User: The target is the transcriptional repressor NrdR from Chloroflexota.

Target sequence: MYCPHCQSTNHRVVDTRSVGDGIRRRRECHQCNSRFTTYEQIAATLMIVKSDGRREQYDRQKLLNGIRIACAKRPIAMADVDRLVDRVEEQVMSMGRSEVRSDIIGEAVLRELKDIDLVAYIRFATVYLELKDLNAVRHEIDKLLTSASGR

Starting minibinder: ESLLARLKRENLTREEAKELLSVMLTLIKNAGFYNPDDFDEEDYEKEALVDFVIGYLDDEEIESVFRAVLQ

Here is the predicted structure of the unmutated complex.
């Protein structure tokens, strides 16, 4: 680790605090006497196991974006969406696993949305339907449209 | 032709919209969830379809269908 001012590796920690899931440290360079702050976090990466067995790295921004889309046109502040994602992350991280099934994450989101807005809940849940379920919806629409033609 | 385009040509009754919402919620209840890699045109079509159906209903009617299917 290099001092950002003089590139020395000779520095000491002068203060340490817990912040969120990490550690904030105040450091002082012995060569130039500059002070700088570093943040330390566990480098563990959460993996998501898809329903087909594929694995992908958890991406907070991807989850946030999916929820934002479901909340579009609803009276839900963006800050409330961010807090919802924080609560989902806490639930998932508290399980202490390096791999989590995608349906567990989806269920956590739905539990949170159910208490906030049922329309957003339904919109979110529908996005995660598999393609085969869309054929069942097509079938029911066809039945309705055949009946409506008779009107 | 897309499902949404076909459905928009019809004037659904509120009861037909409730029936269709009930079918969608039953599929949701029975489906496994997963986080999609990317939103594609099919994902937007599914969302737009839901928006069109619930647009016939007020929040009390949506809650009533939800409770009947998911509780």
């Amino acid at each position: 680790m290099y001092c950002p001012h003089c590139q020395s590796t000779n520095h000491r920690v002068v203060d340490t605090r817990s912040v969120g899931d990490g550690i904030r440290r105040r450091r002082e360079c012995h060569q130039c006497n500059s002070r700088f702050t570093t943040y330390e976090q566990i480098a563990a990466t959460l993996m998501i196991v898809k329903s087909d067995g594929r694995r992908e790295q958890y991406d907070r921004q991807k989850l946030l974006n999916g929820i934002r889309i479901a909340c579009a046109k609803r009276p839900i502040a963006m800050a409330d969406v961010d807090r919802l994602v924080d609560r989902v992350e806490e639930q998932v991280m508290s399980m202490g696993r390096s791999e989590v099934r995608s349906d567990i994450i989806g269920e956590a989101v739905l539990r949170e949305l159910k208490d906030i807005d049922l329309v957003a809940y339904i919109r979110f849940a529908t996005v995660y339907l598999e393609l085969k379920d869309l054929n069942a919806v097509r079938h029911e629409i066809d039945k309705l449209l055949t009946s409506a033609s008779g009107r | 032709e897309s499902l949404l385009a076909r459905l928009k040509r019809e004037n659904l009754t509120r009861e037909e919209a409730k029936e269709l919402l009930s079918v969608m919620l039953t599929l949701i209840k029975n489906a496994g969830f997963y986080n999609p890699d990317d939103f594609d045109e099919e994902d937007y079509e599914k969302e737009a379809l839901v928006d069109f159906v619930i647009g016939y209903l007020d929040d009390e009617e949506i809650e009533s269908v939800f409770r009947a299917v998911l509780q």

Expert: Every structure and outcome here is a computed prediction, with no experiment behind it.

User: The first variant of the binder is Leu27Lys/Tyr34Glu. Leu27 packs against the target's Ala136 and Val137, and loop residue Tyr34 against its Glu130. What happens?

Expert: Predicted binding is weaker, so the starting design remains the template. No reliable pose emerges, but lysine may suit the nonpolar patch poorly, and Glu130 may repel the new glutamate.

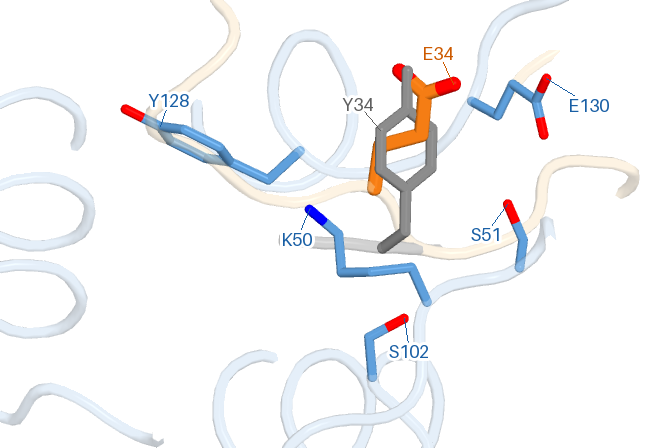
Tyr34Glu near target Tyr128 and Glu130, with the old side chain gray, the new one orange and target residues blue. The close-ups each come from a single predicted structure, whose polar contacts are dashed; some don't hold up in repeat predictions, and the text doesn't count them.

User: What about Glu16Asp/Glu45Asp? In helix 2, Glu16 touches target Leu144 and forms a salt bridge with Arg151. Glu45 has no lasting contact.

Expert: The pair is predicted to weaken binding, and the pose is uncertain. Aspartate keeps the charge but may be too short to reach Arg151.

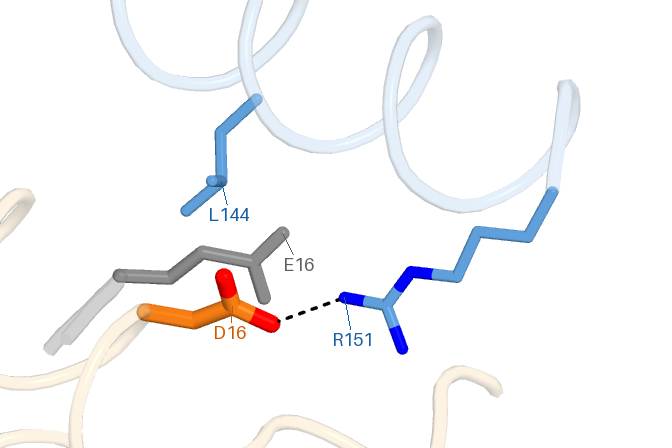
Glu16Asp with target Leu144 and Arg151.

User: And Asp38Ser/Phe66Leu? Asp38 grazes target Lys62, while Phe66, in helix 4, rests on the target's Lys114, Leu118 and Tyr121.

Expert: Predicted binding is about the same, and the template stays. Ser38 makes no steady contact. Leu66 keeps Leu118 and Tyr121, suggesting that the ring is dispensable.

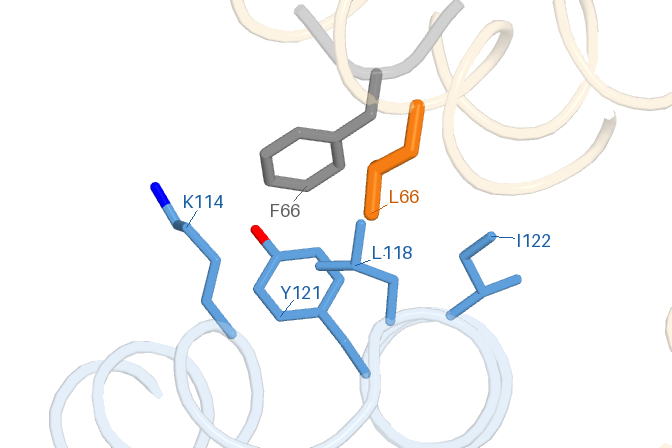
Phe66Leu with target Lys114, Leu118 and Tyr121.

User: In Glu19Asp/Pro36Ala, Glu19 only brushes target Leu144, and the loop's Pro36 lies against target Tyr128. How does it fare?

Expert: It is inferior by the score, with no dependable pose. Alanine may offer too little packing surface, though either mutation could be responsible.

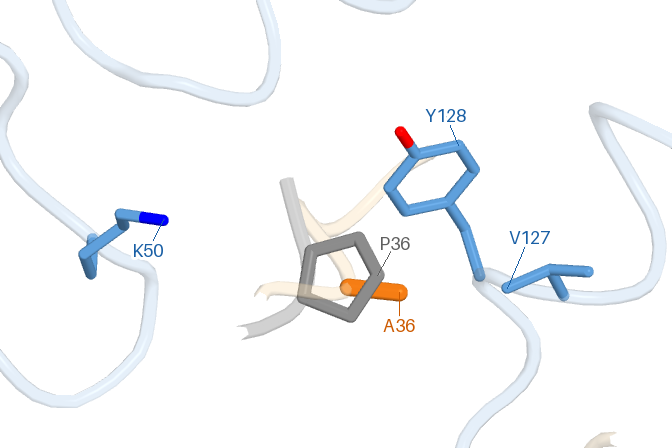
Pro36Ala with target Lys50, Val127 and Tyr128.

User: Asp38Gln/Glu47Gln replaces the residue grazing target Lys62, plus a helix 3 glutamate that pairs with target Arg123 and touches Val127. What follows?

Expert: There is little change in predicted binding, and neither mutation is kept. Gln38 has no steady partner. Gln47 hydrogen-bonds to the Arg123 backbone, so the salt bridge seems replaceable.

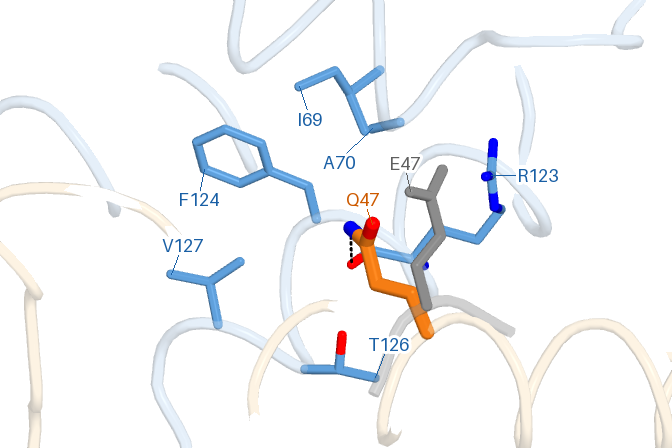
Glu47Gln with target Arg123 and Val127.

User: How about Ile28Leu/Tyr34Phe? Ile28, in helix 2, contacts the target's Ala125 and Leu129, and Tyr34 its Glu130.

Expert: Predicted binding weakens. With no trustworthy pose the cause is unclear, although leucine's different branching might fit that nonpolar patch less well.

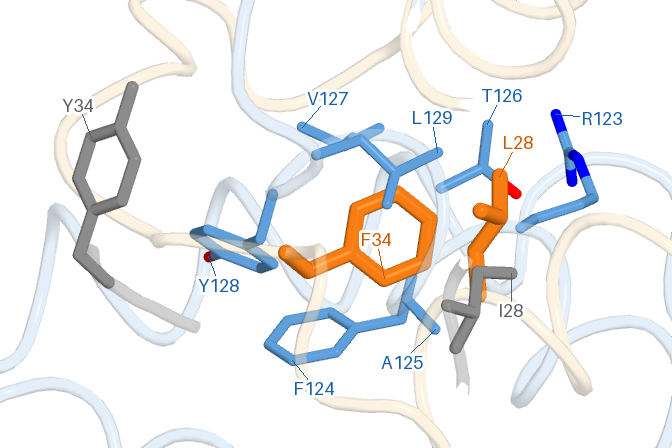
Ile28Leu/Tyr34Phe laid onto the template's pose, with target Ala125, Tyr128 and Leu129.

User: Next is Leu20Tyr/Asp51Lys. Leu20 sits against target Ile141 and Leu144, and Asp51, in helix 3, bridges to target Lys73 and Arg123.

Expert: This variant is predicted to weaken binding greatly, and its pose is unresolved. Lysine would face two positive charges, and tyrosine may crowd the leucine's site. Either could explain the drop.

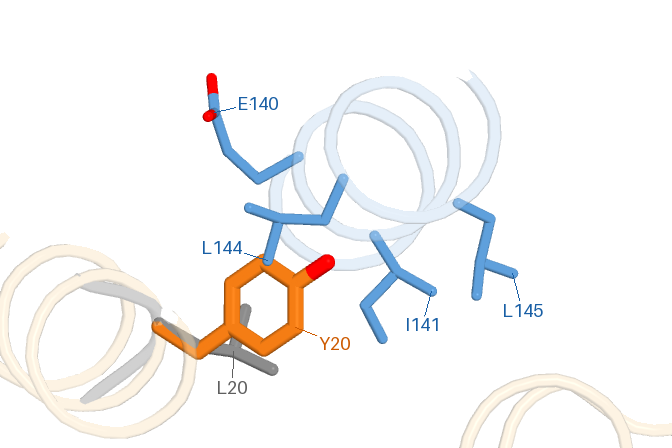
Leu20Tyr laid onto the template's pose, with target Ile141 and Leu144.

User: What does Glu63Gln/Phe66Leu do? Both helix 4 residues touch target Leu118, and Phe66 also meets Lys114 and Tyr121.

Expert: Predicted binding is much weaker, with no convincing pose. Phe66Leu was tolerated alongside Asp38Ser, so suspicion falls on Gln63 or the combination. The contacts do not explain it.

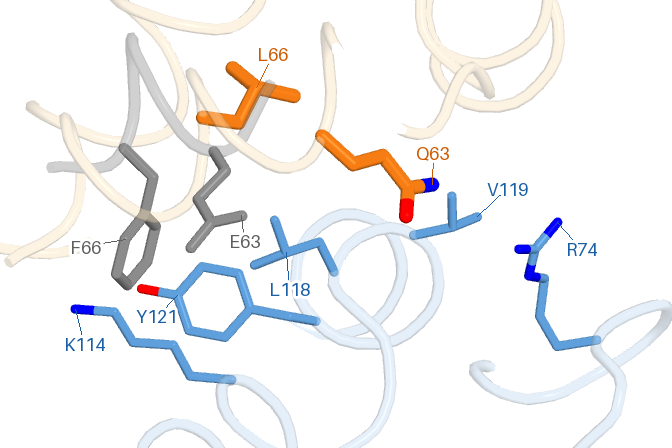
Glu63Gln/Phe66Leu with target Lys114, Leu118 and Tyr121.

User: And Tyr34Gly/Asn35Asp? Tyr34 lies on target Glu130, while Asn35 hydrogen-bonds to target Tyr128 and, through its backbone, Lys50.

Expert: Predicted binding is stronger, and this becomes the template. The Gly34 backbone bonds to target Ser102, and Asp35 bonds to Ser51 and Ser102 while packing against Lys50. The binder's Asp38 gains salt bridges with target Lys50 and Lys62, though its Asp37 loses one with Arg54. Glycine's flexibility may let the acidic loop settle against this basic patch.

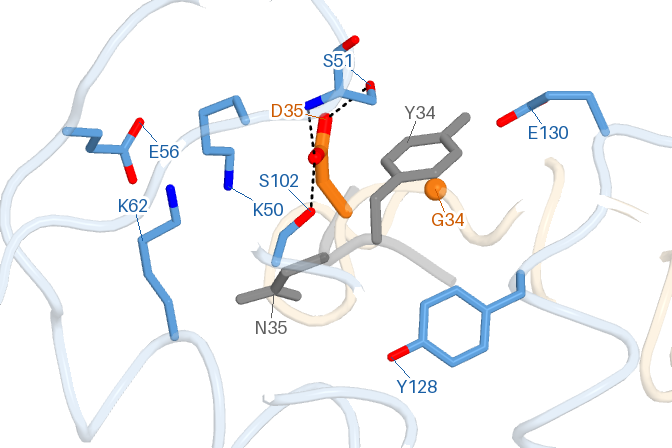
Tyr34Gly/Asn35Asp with target Lys50, Ser51, Lys62 and Ser102.

User: Leu21Pro/Glu42Asp changes residues in helices 2 and 3, neither now in steady contact with the target. What is the result?

Expert: It is far inferior by the score, and no pose is reliable. Proline lacks the amide hydrogen a helix needs, so it probably disrupts helix 2.

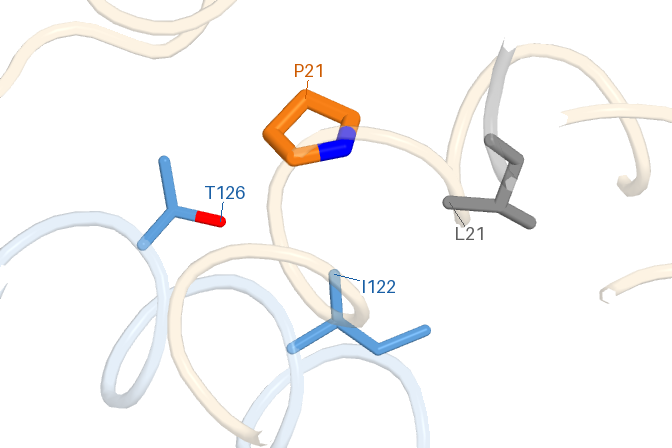
Leu21Pro laid onto the template's pose, with target Ile122 and Thr126.

User: What about Leu3Val/Leu27Tyr? Leu3, in helix 1, touches target Arg138 and Ile141, and Leu27 touches target Ala136.

Expert: Binding is predicted to weaken. Val3 keeps both partners and Tyr27 adds Val137 and Glu140, but the binder's Leu70 loses target Tyr121. The bulkier ring may shift the binder, though the contacts give no clear answer.

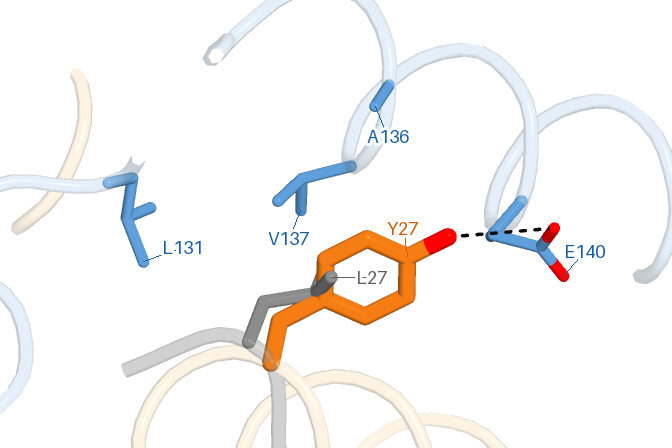
Leu27Tyr with target Ala136, Val137 and Glu140.

User: In the loop, Gly32 has no lasting partner, and Pro36 now rests on target Ser102, Gly106 and Phe124. How does Gly32Lys/Pro36Tyr do?

Expert: It is superior by the score and becomes the template. Lys32 makes no steady contact. Tyr36 packs against Leu63, Ser102 and Ile105, and its backbone bonds to Ser102 as Gly34 loses that bond. The ring plausibly fills nonpolar space beyond proline's reach, though both mutations share the credit.

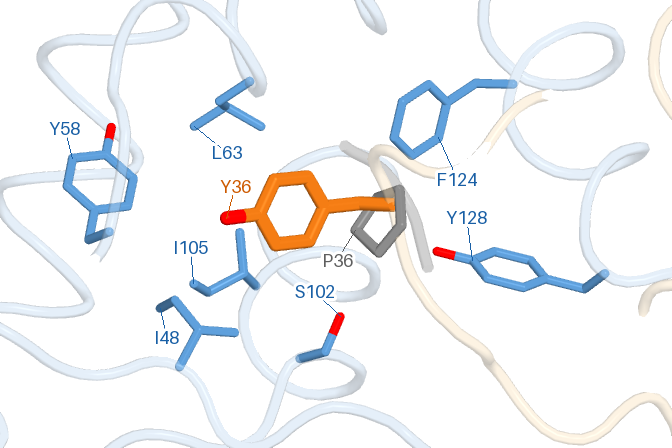
Pro36Tyr with target Leu63, Ser102 and Ile105.

User: And Phe33Ile/Glu47Leu? Phe33 contacts the target's Asp103, Glu107, Leu110 and Tyr128, while Glu47 packs and pairs with its Arg123.

Expert: These are predicted to strengthen binding, and both carry forward. Ile33 keeps all four partners and adds Gly106, perhaps fitting closer to that helix. Leu47 still packs against Arg123, whose nonpolar stem may matter more here than its charge.

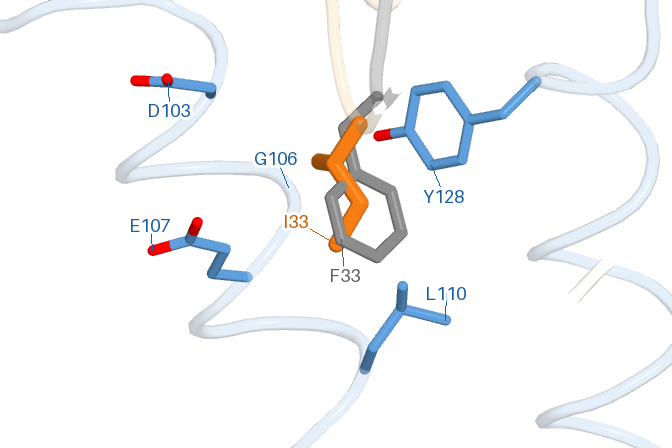
Phe33Ile with target Asp103, Gly106, Glu107, Leu110 and Tyr128.

User: Asn30Arg/Asp43Gln changes a helix 2 residue with no steady contact and a helix 3 residue skimming target Val127. What happens?

Expert: Predicted binding is weaker. Arg30 finds no partner, and Gln43 packs on Val127. Nearby contacts shuffle, with the binder's Ile28 losing target Leu129, but no cause stands out.

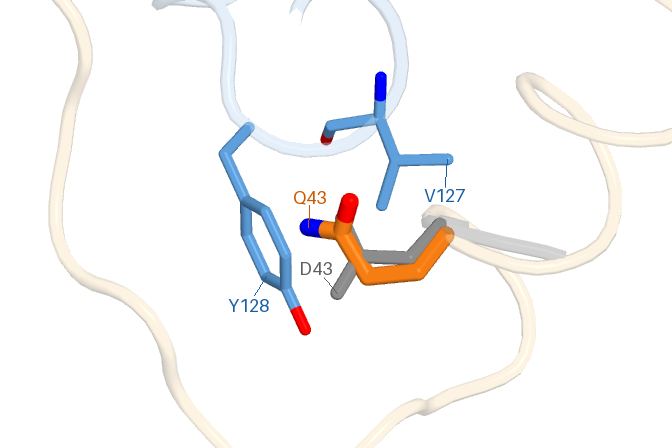
Asp43Gln with target Val127 and Tyr128.

User: How about Phe66Lys/Arg67Leu? Phe66 now covers target Lys114, Leu118, Tyr121 and Ile122, while Arg67 has no regular partner.

Expert: The variant is level by the score and is not adopted. Leu67 stays unengaged and Lys66 keeps only Leu118, again suggesting that broad packing here is optional.

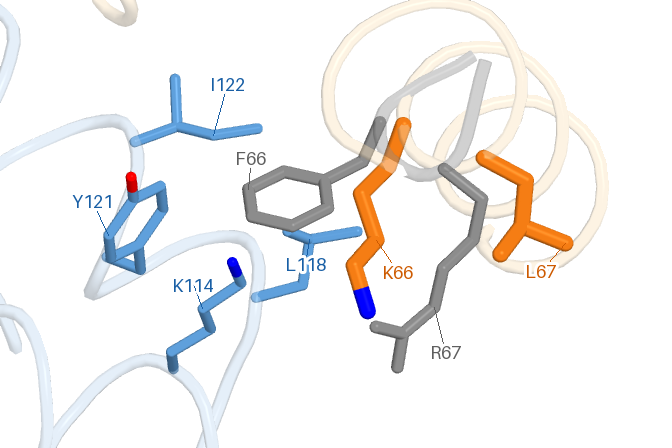
Phe66Lys/Arg67Leu with target Lys114, Leu118, Tyr121 and Ile122.

User: And Glu63Arg/Phe66Tyr? Glu63 touches target Leu118, and Phe66 has those same partners.

Expert: Predicted binding strengthens, making this the template. Both new residues touch only Leu118. The binder's Ile28 gains target Thr126, and its Asp35 bonds to Ser102 and Tyr128. Those contacts also appear with Phe66Lys/Arg67Leu, however, so the gain is unexplained.

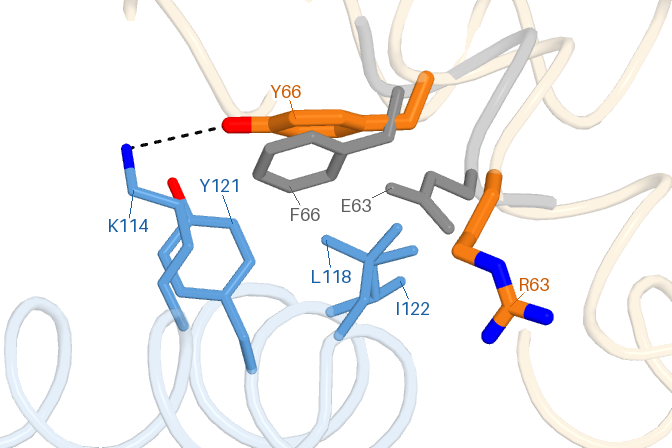
Glu63Arg/Phe66Tyr with target Lys114, Leu118, Tyr121 and Ile122.

User: What about Leu25Phe/Ile33His? Leu25, in helix 2, meets target Ile122, and Ile33 lies against target Asp103, Gly106, Glu107, Leu110 and Tyr128.

Expert: Predicted binding is much weaker. Phe25 keeps Ile122 and adds Tyr121, but His33 merely skims Asp103, Val127, Tyr128 and Glu130. The more polar histidine probably fails to anchor the loop, although Phe25 may contribute.

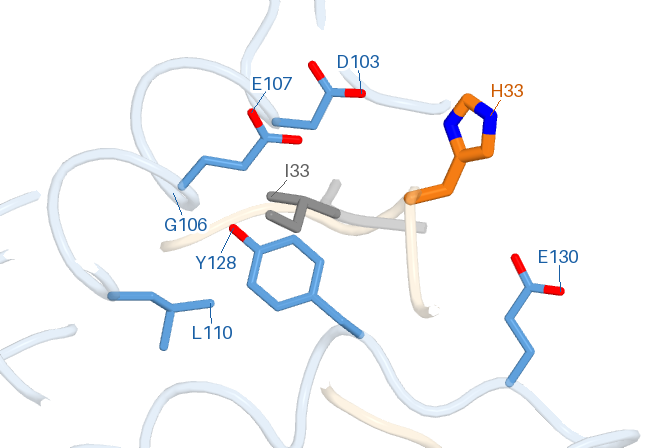
Ile33His with target Asp103, Gly106, Leu110 and Tyr128.

User: And Ile33Val/Lys46Arg? Ile33 sits as before. Lys46, in helix 3, bonds to the backbone of target Val127 and Leu129 and also touches Leu134.

Expert: It is inferior by the score. Val33 loses Gly106, Glu107 and Leu110, perhaps being too small. Arg46 bonds to the Leu131 backbone instead and approaches the target's positive Lys132, which may repel it.

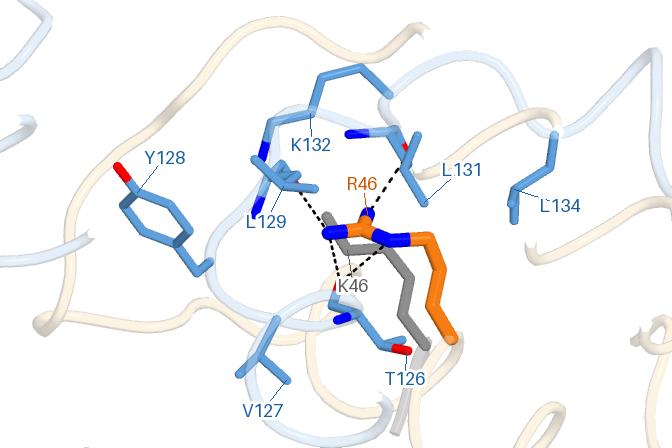
Lys46Arg with target Val127, Leu129, Leu131 and Lys132.

User: Which design comes out best?

Expert: The one combining Tyr34Gly/Asn35Asp, Gly32Lys/Pro36Tyr, Phe33Ile/Glu47Leu and Glu63Arg/Phe66Tyr. Its predicted binding is much stronger than the starting design's, and its interface is modelled with confidence.

Final sequence: ESLLARLKRENLTREEAKELLSVMLTLIKNAKIGDYDDFDEEDYEKLALVDFVIGYLDDEEIRSVYRAVLQ

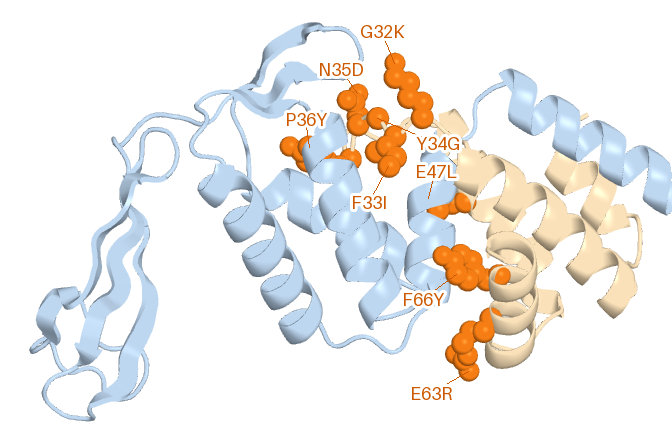
The final complex, with the target pale blue, the binder pale orange and side chains that differ from the start as orange spheres.

User: What does this target want from a binder?

Expert: The predictions favor a loop with Ile33 against target Gly106, Leu110 and Tyr128, a flexible Gly34, and Tyr36 against target Leu63 and Ile105. Asp35, Asp37 and Asp38 complement the target's Lys50, Ser51 and Lys62.

On the helices, they favor aliphatic Leu20, Leu25, Leu27 and Ile28 along the target surface from Ile122 to Ile141, and Leu47 against its Arg123. The binder's Lys46 bonds to the target backbone, and its Glu16 and Asp51 meet target Arg151 and Lys73/Arg123. Position 66 accepts varied side chains, with Tyr66 beside Arg63 faring best.

Because the mutations come in pairs, blame is tentative. The predictions argue against proline in helix 2, a positive charge at 51, histidine or valine at 33, lysine or tyrosine at 27, arginine at 46, and glutamine at 63 beside Leu66.